# Tuning a nanobody against a tick AMP-binding enzyme C-terminal domain-containing protein

Target: MDNQVVPAEVEEILQQHPDVLQAAVVGIPHAEYGEAARAFVVLKEGVPLTTEAQVESKKRQLMEYMESLVSTPKQLHGGVEFVAAIPQTDTAKHNRRQLREAYLQKTDPESVLKETE

Starting nanobody: QVQLVESGGGLVQPGGSLRLSCAASGFTFSLYTMNWYRQVPGQGLEWVTSIFTDGIAFYADSVKGRFTVSRDNPKSTVSLQMNSLKPEDTGVYYCMAQGVVRGGPEHWGQGTQVTVSS

Backbone model:
Amino acid sequence: MDNQVVPAEVEEILQQHPDVLQAAVVGIPHAEYGEAARAFVVLKEGVPLTTEAQVESKKRQLMEYMESLVSTPKQLHGGVEFVAAIPQTDTAKHNRRQLREAYLQKTDPESVLKETE
Amino acid sequence: QVQLVESGGGLVQPGGSLRLSCAASGFTFSLYTMNWYRQVPGQGLEWVTSIFTDGIAFYADSVKGRFTVSRDNPKSTVSLQMNSLKPEDTGVYYCMAQGVVRGGPEHWGQGTQVTVSS
Repeated sequence: MDNQVVPAEVEEILQQHPDVLQAAVVGIPHAEYGEAARAFVVLKEGVPLTTEAQVESKKRQLMEYMESLVSTPKQLHGGVEFVAAIPQTDTAKHNRRQLREAYLQKTDPESVLKETE
Repeated sequence: QVQLVESGGGLVQPGGSLRLSCAASGFTFSLYTMNWYRQVPGQGLEWVTSIFTDGIAFYADSVKGRFTVSRDNPKSTVSLQMNSLKPEDTGVYYCMAQGVVRGGPEHWGQGTQVTVSS
């Protein structure tokens, strides 16, 4: 299945979740879907995330939230990472590029080098 | 109790390299975003780099391509490899741990001095 992630659409839906303060979504390569959404999420204060079990439970809750609202290609098949803040610039597009490049450099440095040459 | 201890600072010539290390204890390291900040003489505190719990890293434009951050969750350490150092990189470098919830705990180290001078 080959699809292209539309980050802003997924971000807007995620940010409607009552626990979510801010979200940044990037498209990453995915074996089954071609491109999958990966979310970096800032939760609102007061959400308990002090144990690994709480983190995994909240990740699953957000993935199920998206499953209830969007078609399969728009779901969070690239996973969720919780962060205290998303690096801020004046443009959301610049943030997504930085996030995607950082993810790819960790998991596939060769693809990042080819892309930047 | 919570501790972050930086090491590896020193005096180096322009174009040189240093590797900073930050050893953490007293909290669940794998659940914290780790950060490097620096206090540059005559300027305020400046963000340098962040590394998320899964190892995804971000850099300030002024250091991108020259600095590499890494973390070792089993050993509770974060490292900063600084290459092609410039006089502008001179400052006190602080390690900071940020809980993944906004407004959550922040833990700061004491800092380590980096001086880049001829």

The site on this Ixodidae protein spanned strands (L21, F40, L43, E81, F82), loops (L49, T50, T51, V83, A84) and helices (E52, V55, L99, A102, Y103, K106). Both chains are numbered sequentially, without an antibody numbering scheme.

Every structure and effect described here came from computer prediction, not measurement. Each mutant was built on the current lead and compared with it.

## D54->T + R102->H

These substitutions fell in CDR2 and CDR3 of the starting nanobody, which had no reliable placement on the target and so no contacts to read. The variant was a keeper, predicted to bind better, and became the current lead.

T54 hydrogen-bonded to target E81, while H102 lay against target L21 and paired backbones with target L43. Losing a negative charge beside E81 may have helped, but neither change was tested alone.

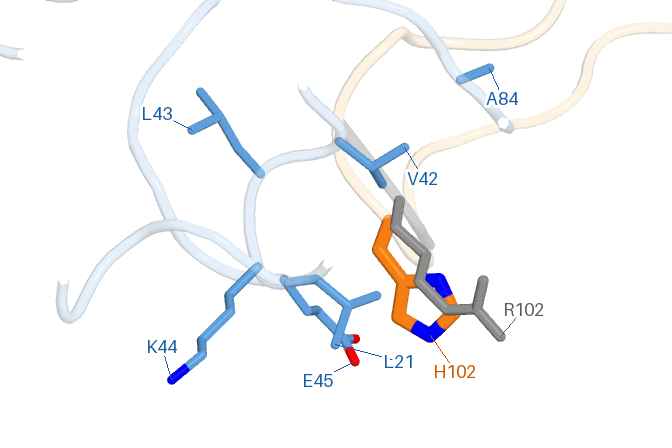
R102->H near target L21, L43 and K44, with the old side chain gray, the new one orange and target residues blue. Here and below, any dashes link polar atoms that lie close in one sampled model; the discussion ignores those that don't recur across predictions.

## V100->Y + H102->K

In CDR3, V100 rested on target F82 and V83, and H102 on target L21. Relative to the current lead, the pair seemed to strongly disfavor complex formation.

No credible complex emerged. Tyrosine may have been too bulky, or charged lysine a poor partner for L21.

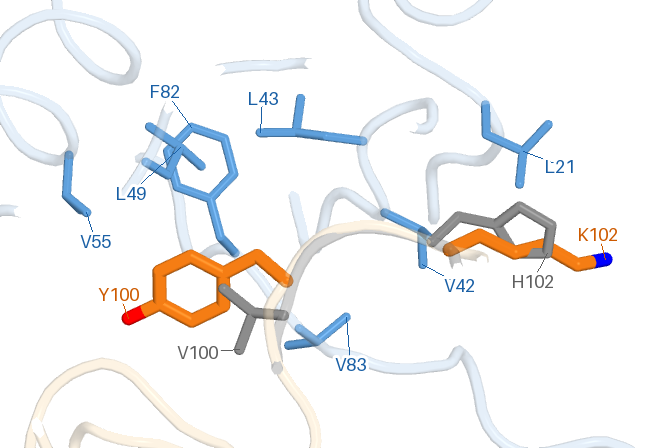
V100->Y + H102->K near target L21, L43, F82 and V83.

## T53->I + I56->L

In CDR2, T53 grazed target E81 and F82, while I56 sat against target F40, A102 and Y103. The substitutions reduced predicted affinity.

The binding geometry became uncertain. Position 53 lost a hydroxyl and the branch at 56 moved outward, and either could have spoiled the fit.

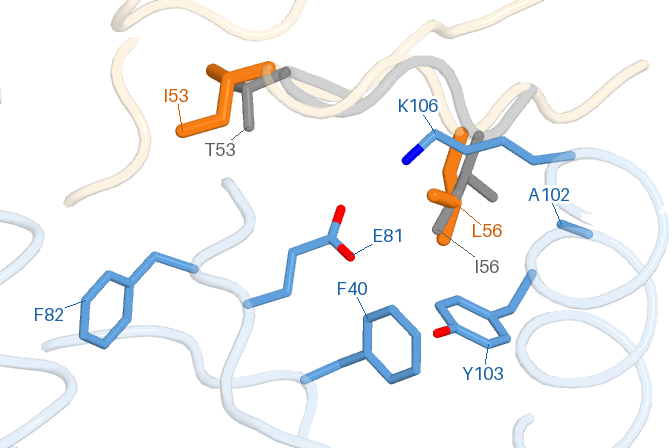
T53->I + I56->L near target F40, E81, F82 and Y103.

## Q98->Y

The nanobody's Q98, in CDR3, leaned on target A84. The tyrosine variant was one to drop, predicted to bind far worse.

It could not be placed reliably. A rigid ring may suit this spot less than flexible glutamine does.

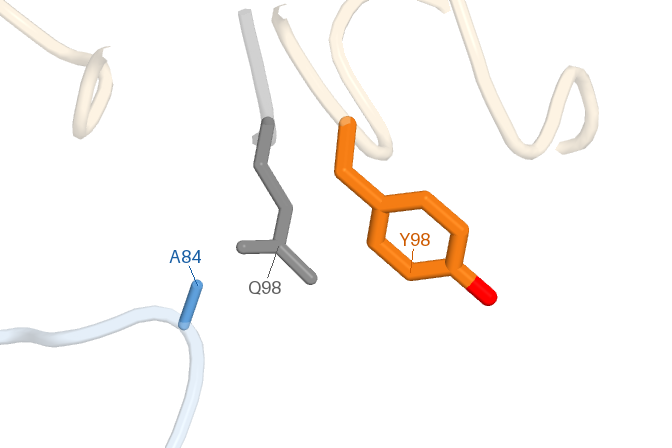
Q98->Y beside target A84, overlaid on the earlier design's pose.

## F52->S

F52 in CDR2 covered target F40, V83 and L99. Against the current lead, serine appeared to heavily disfavor the modelled complex.

No dependable arrangement remained, probably because a small polar side chain could not bury this hydrophobic patch.

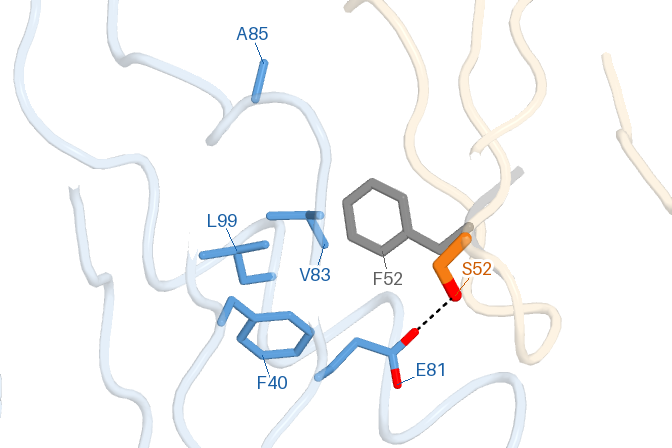
F52->S near target F40, V83 and L99.

## F52->L + T54->E

F52 occupied that same patch, and T54 hydrogen-bonded to target E81. Together, the substitutions were roughly neutral for predicted affinity and were not kept.

L52 held on to target F40 and V83 but lost L99. E54 formed salt bridges with target R38 and K59, yet sat near the like charge of E81. Gains and losses may have cancelled.

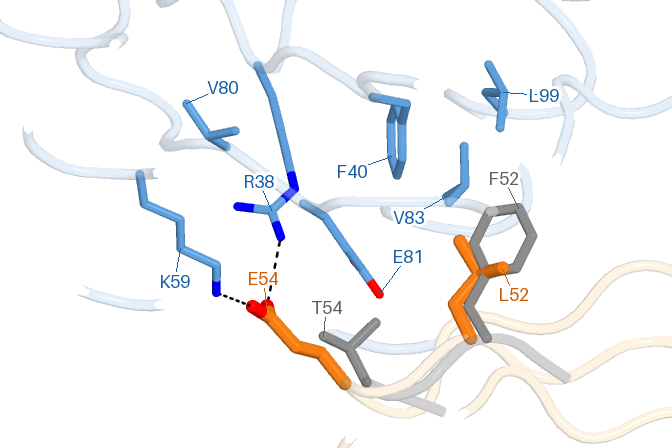
F52->L + T54->E near target R38, F40, K59, E81 and V83.

## L31->I

L31 in CDR1 nestled against target T50, T51 and V55. The isoleucine variant was predicted to bind better and became the current lead.

I31 kept those neighbors and added target E52. The two side chains have the same composition, so shape was the likely cause: isoleucine branches closer to the backbone.

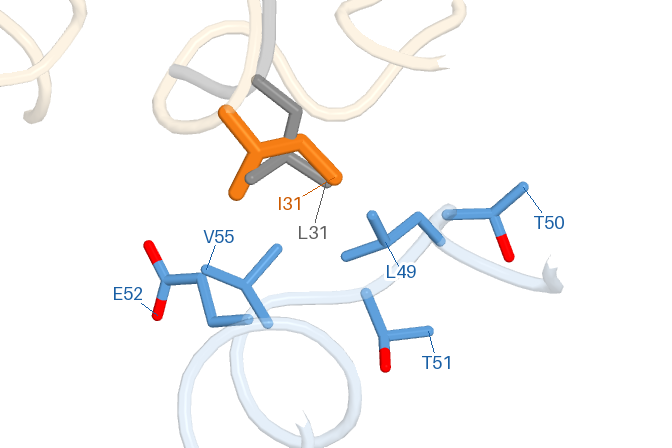
L31->I near target T50, T51, E52 and V55.

## I31->T + F52->H

I31 touched target T50, T51, E52 and V55, while F52 lay on target F40, E81, V83 and L99. Relative to the current lead, the pair seemed to strongly disfavor complex formation.

The prediction gave no trustworthy placement. Branching and a ring survived, but both positions became more polar, which probably weakened hydrophobic burial.

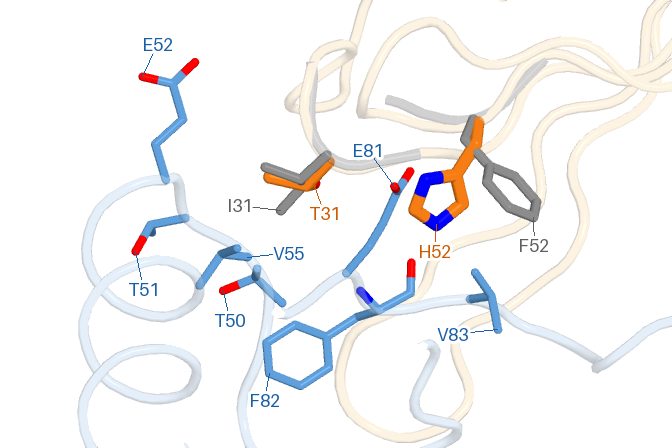
I31->T + F52->H near target T50, V55, E81 and V83, overlaid on the earlier design's pose.

## I31->A

This mutant changed only I31, which met the target between T50 and V55. The substitution sharply reduced predicted affinity.

A31 lost those contacts and merely brushed target L49. In CDR3, V100 picked up target L49 and V101 traded target E45 for L43. Position 31 apparently needed more bulk than a methyl group.

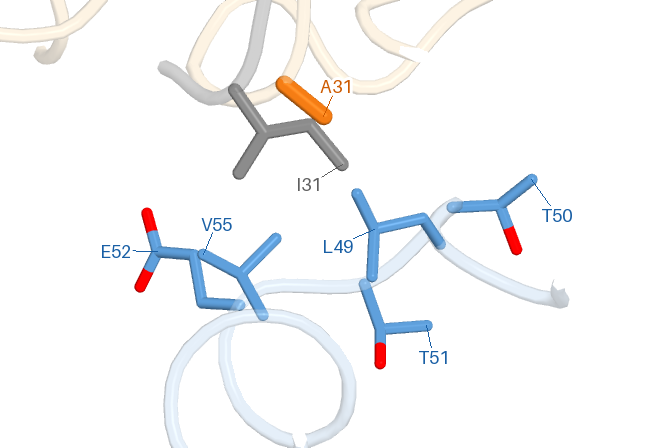
I31->A near target L49, T50, T51, E52 and V55.

## I31->N + I56->K

I31 sat by target T50 and V55, and I56 against target F40, A102, Y103 and K106. This variant was a drop, expected to bind far worse.

It had no convincing placement. Both hydrophobic contacts turned polar, and the new lysine may also have been repelled by target K106.

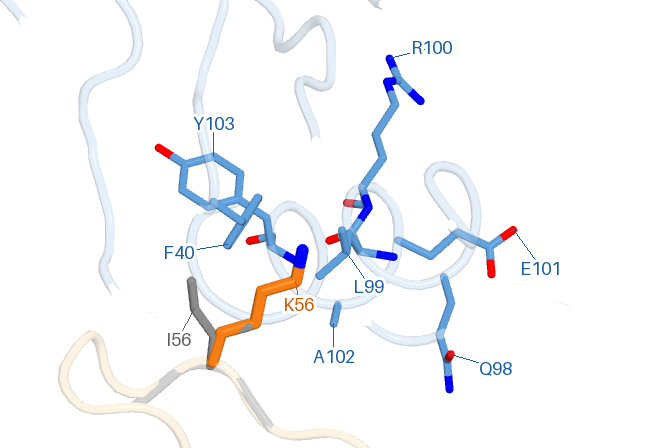
I56->K near target F40, A102 and Y103, overlaid on the earlier design's pose.

## S30->L + Q98->R

S30 in CDR1 hydrogen-bonded to target E52, and the nanobody's Q98 touched target A84. Compared with the current lead, the pair seemed to disfavor the complex.

R98 still reached A84. L30 touched E52 without the hydrogen bond, and neighboring I31 lost target T51 and E52. That suggested a disturbed CDR1, though the arginine may have contributed.

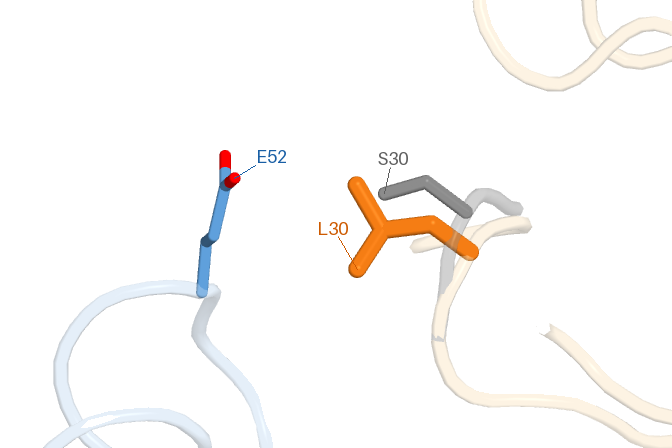
S30->L beside target E52.

## T54->E + H102->P

T54 bonded to target E81, while H102 touched target L21 and K44 and paired backbones with L43. The substitutions left predicted affinity about the same, so the current lead stayed.

E54 again bridged to target R38 and K59 while sitting near E81. P102 rested on target V42 and L43, but the backbone bond was gone, consistent with proline's missing amide hydrogen. The nanobody also lost T28's hydrogen bond to target T50 and F52's contact with target L99, perhaps offsetting the salt bridges.

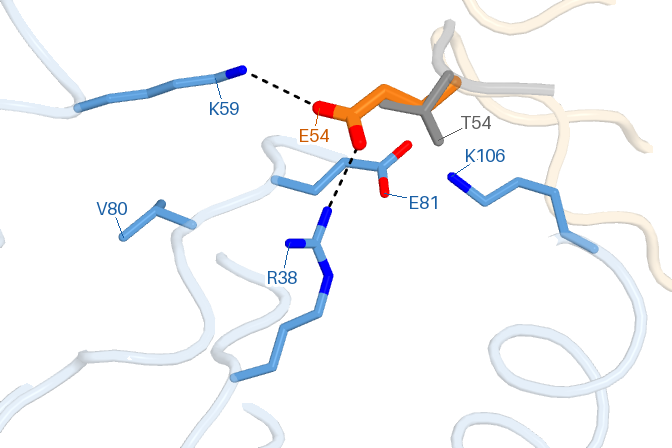
T54->E near target R38, K59, E81 and K106.

## S30->H + I31->M

These CDR1 neighbors both met target E52, S30 through a hydrogen bond and I31 through packing. The variant was predicted to bind far worse and was dropped.

Its position on the target was unresolved. Methionine is hydrophobic but unbranched, and histidine is much larger than serine, so either may have fitted poorly.

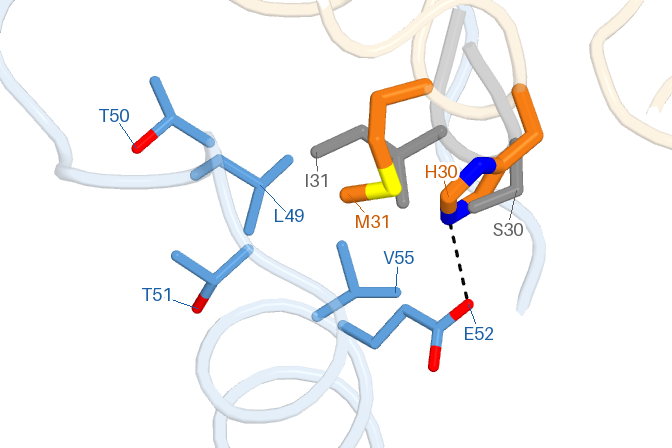
S30->H + I31->M near target T50, T51, E52 and V55.

## F58->L + V100->L

F58 in CDR2 lay on the target's Q98, L99 and A102, and V100 on target F82 and V83. Relative to the current lead, the pair seemed to favor complex formation, and it became the new lead.

L58 only skimmed those residues and target P87. L100 reached target L49, keeping F82 but not V83. The longer aliphatic chain may have spanned that hydrophobic surface better, though the credit could not be divided. The gain came despite the nanobody losing its T28 bond to target T50 and V101's contact with target E45.

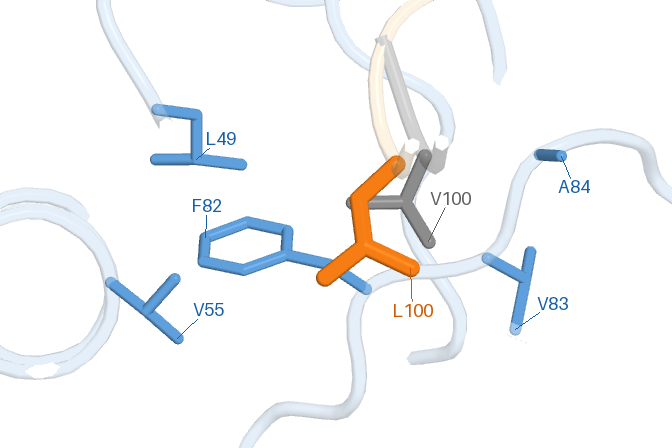
V100->L near target L49, F82 and V83.

## A57->L + L58->M

In CDR2, A57 lightly touched target A102, and L58 skimmed target P87, Q98, L99 and A102. The substitutions greatly reduced predicted affinity.

L57 still made only glancing contact, M58 settled on target P87 and Q98, and T54 gained a backbone hydrogen bond with target K106. These contacts did not explain the loss.

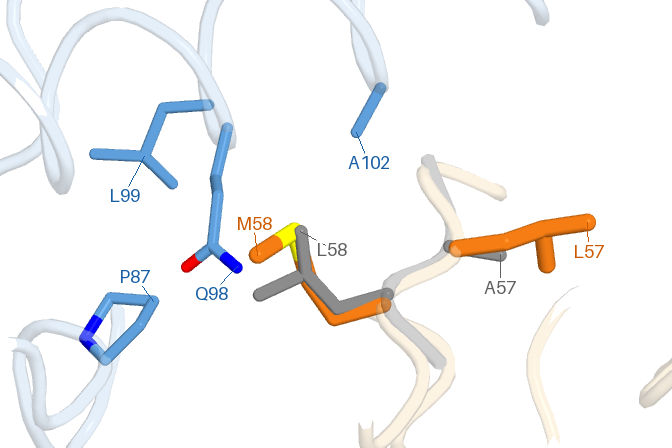
A57->L + L58->M near target P87, Q98, L99 and A102.

## T54->D + Q98->Y

The nanobody's T54 bonded to target E81, and its Q98 touched target A84. The variant was another drop, predicted to bind far worse.

D54 formed a salt bridge with target R38 but sat near E81's negative charge, and Y98 stayed against A84. Tyrosine had already been costly alone, so it may account for much of the loss, leaving aspartate's share unclear.

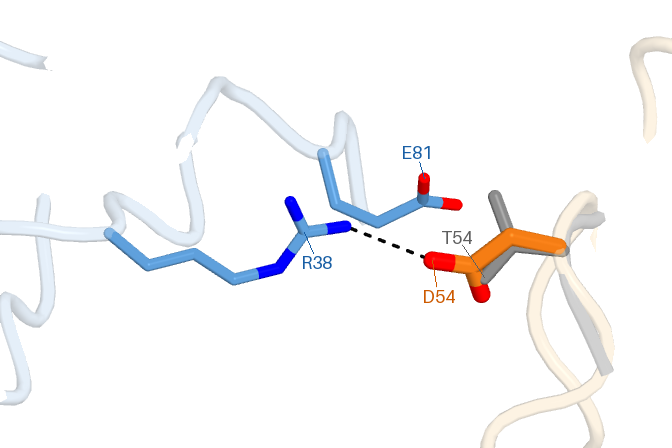
T54->D near target R38 and E81.

## The final design

The best design carried L31->I + D54->T + F58->L + V100->L + R102->H. It was predicted to bind far better than the start, with moderate confidence in the modelled interface.

Final sequence: QVQLVESGGGLVQPGGSLRLSCAASGFTFSIYTMNWYRQVPGQGLEWVTSIFTTGIALYADSVKGRFTVSRDNPKSTVSLQMNSLKPEDTGVYYCMAQGLVHGGPEHWGQGTQVTVSS

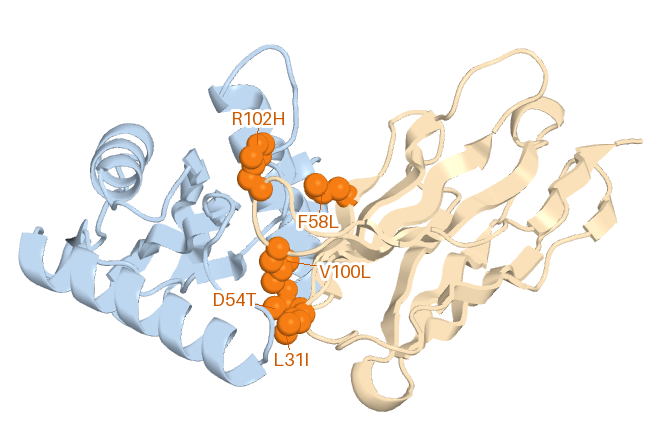
The final complex, with the target pale blue, the nanobody pale orange and side chains changed from the start as orange spheres.

## What this target wants

The predictions favored well-fitted hydrophobic side chains, with the clearest evidence at nanobody positions 31 and 52. Isoleucine at 31 suited target T50, T51, E52 and V55. Position 52 needed a large nonpolar residue over target F40 and V83: phenylalanine served, and leucine was tolerated alongside E54. I56 against target F40 and Y103, and L100 and V101 around target L49, completed the packing, with leucine at the lightly engaged position 58.

The favored polar contacts were S30 to target E52, T54 to target E81, and H102's backbone to target L43. Mutants adding salt bridges from position 54 brought no predicted net gain.

The predictions argued against alanine at 31, serine at 52 and tyrosine at 98. Less certainly, since these changes came in pairs, they also argued against polar residues at 31 or 56, tyrosine at 100, and extra bulk at 30 or 57.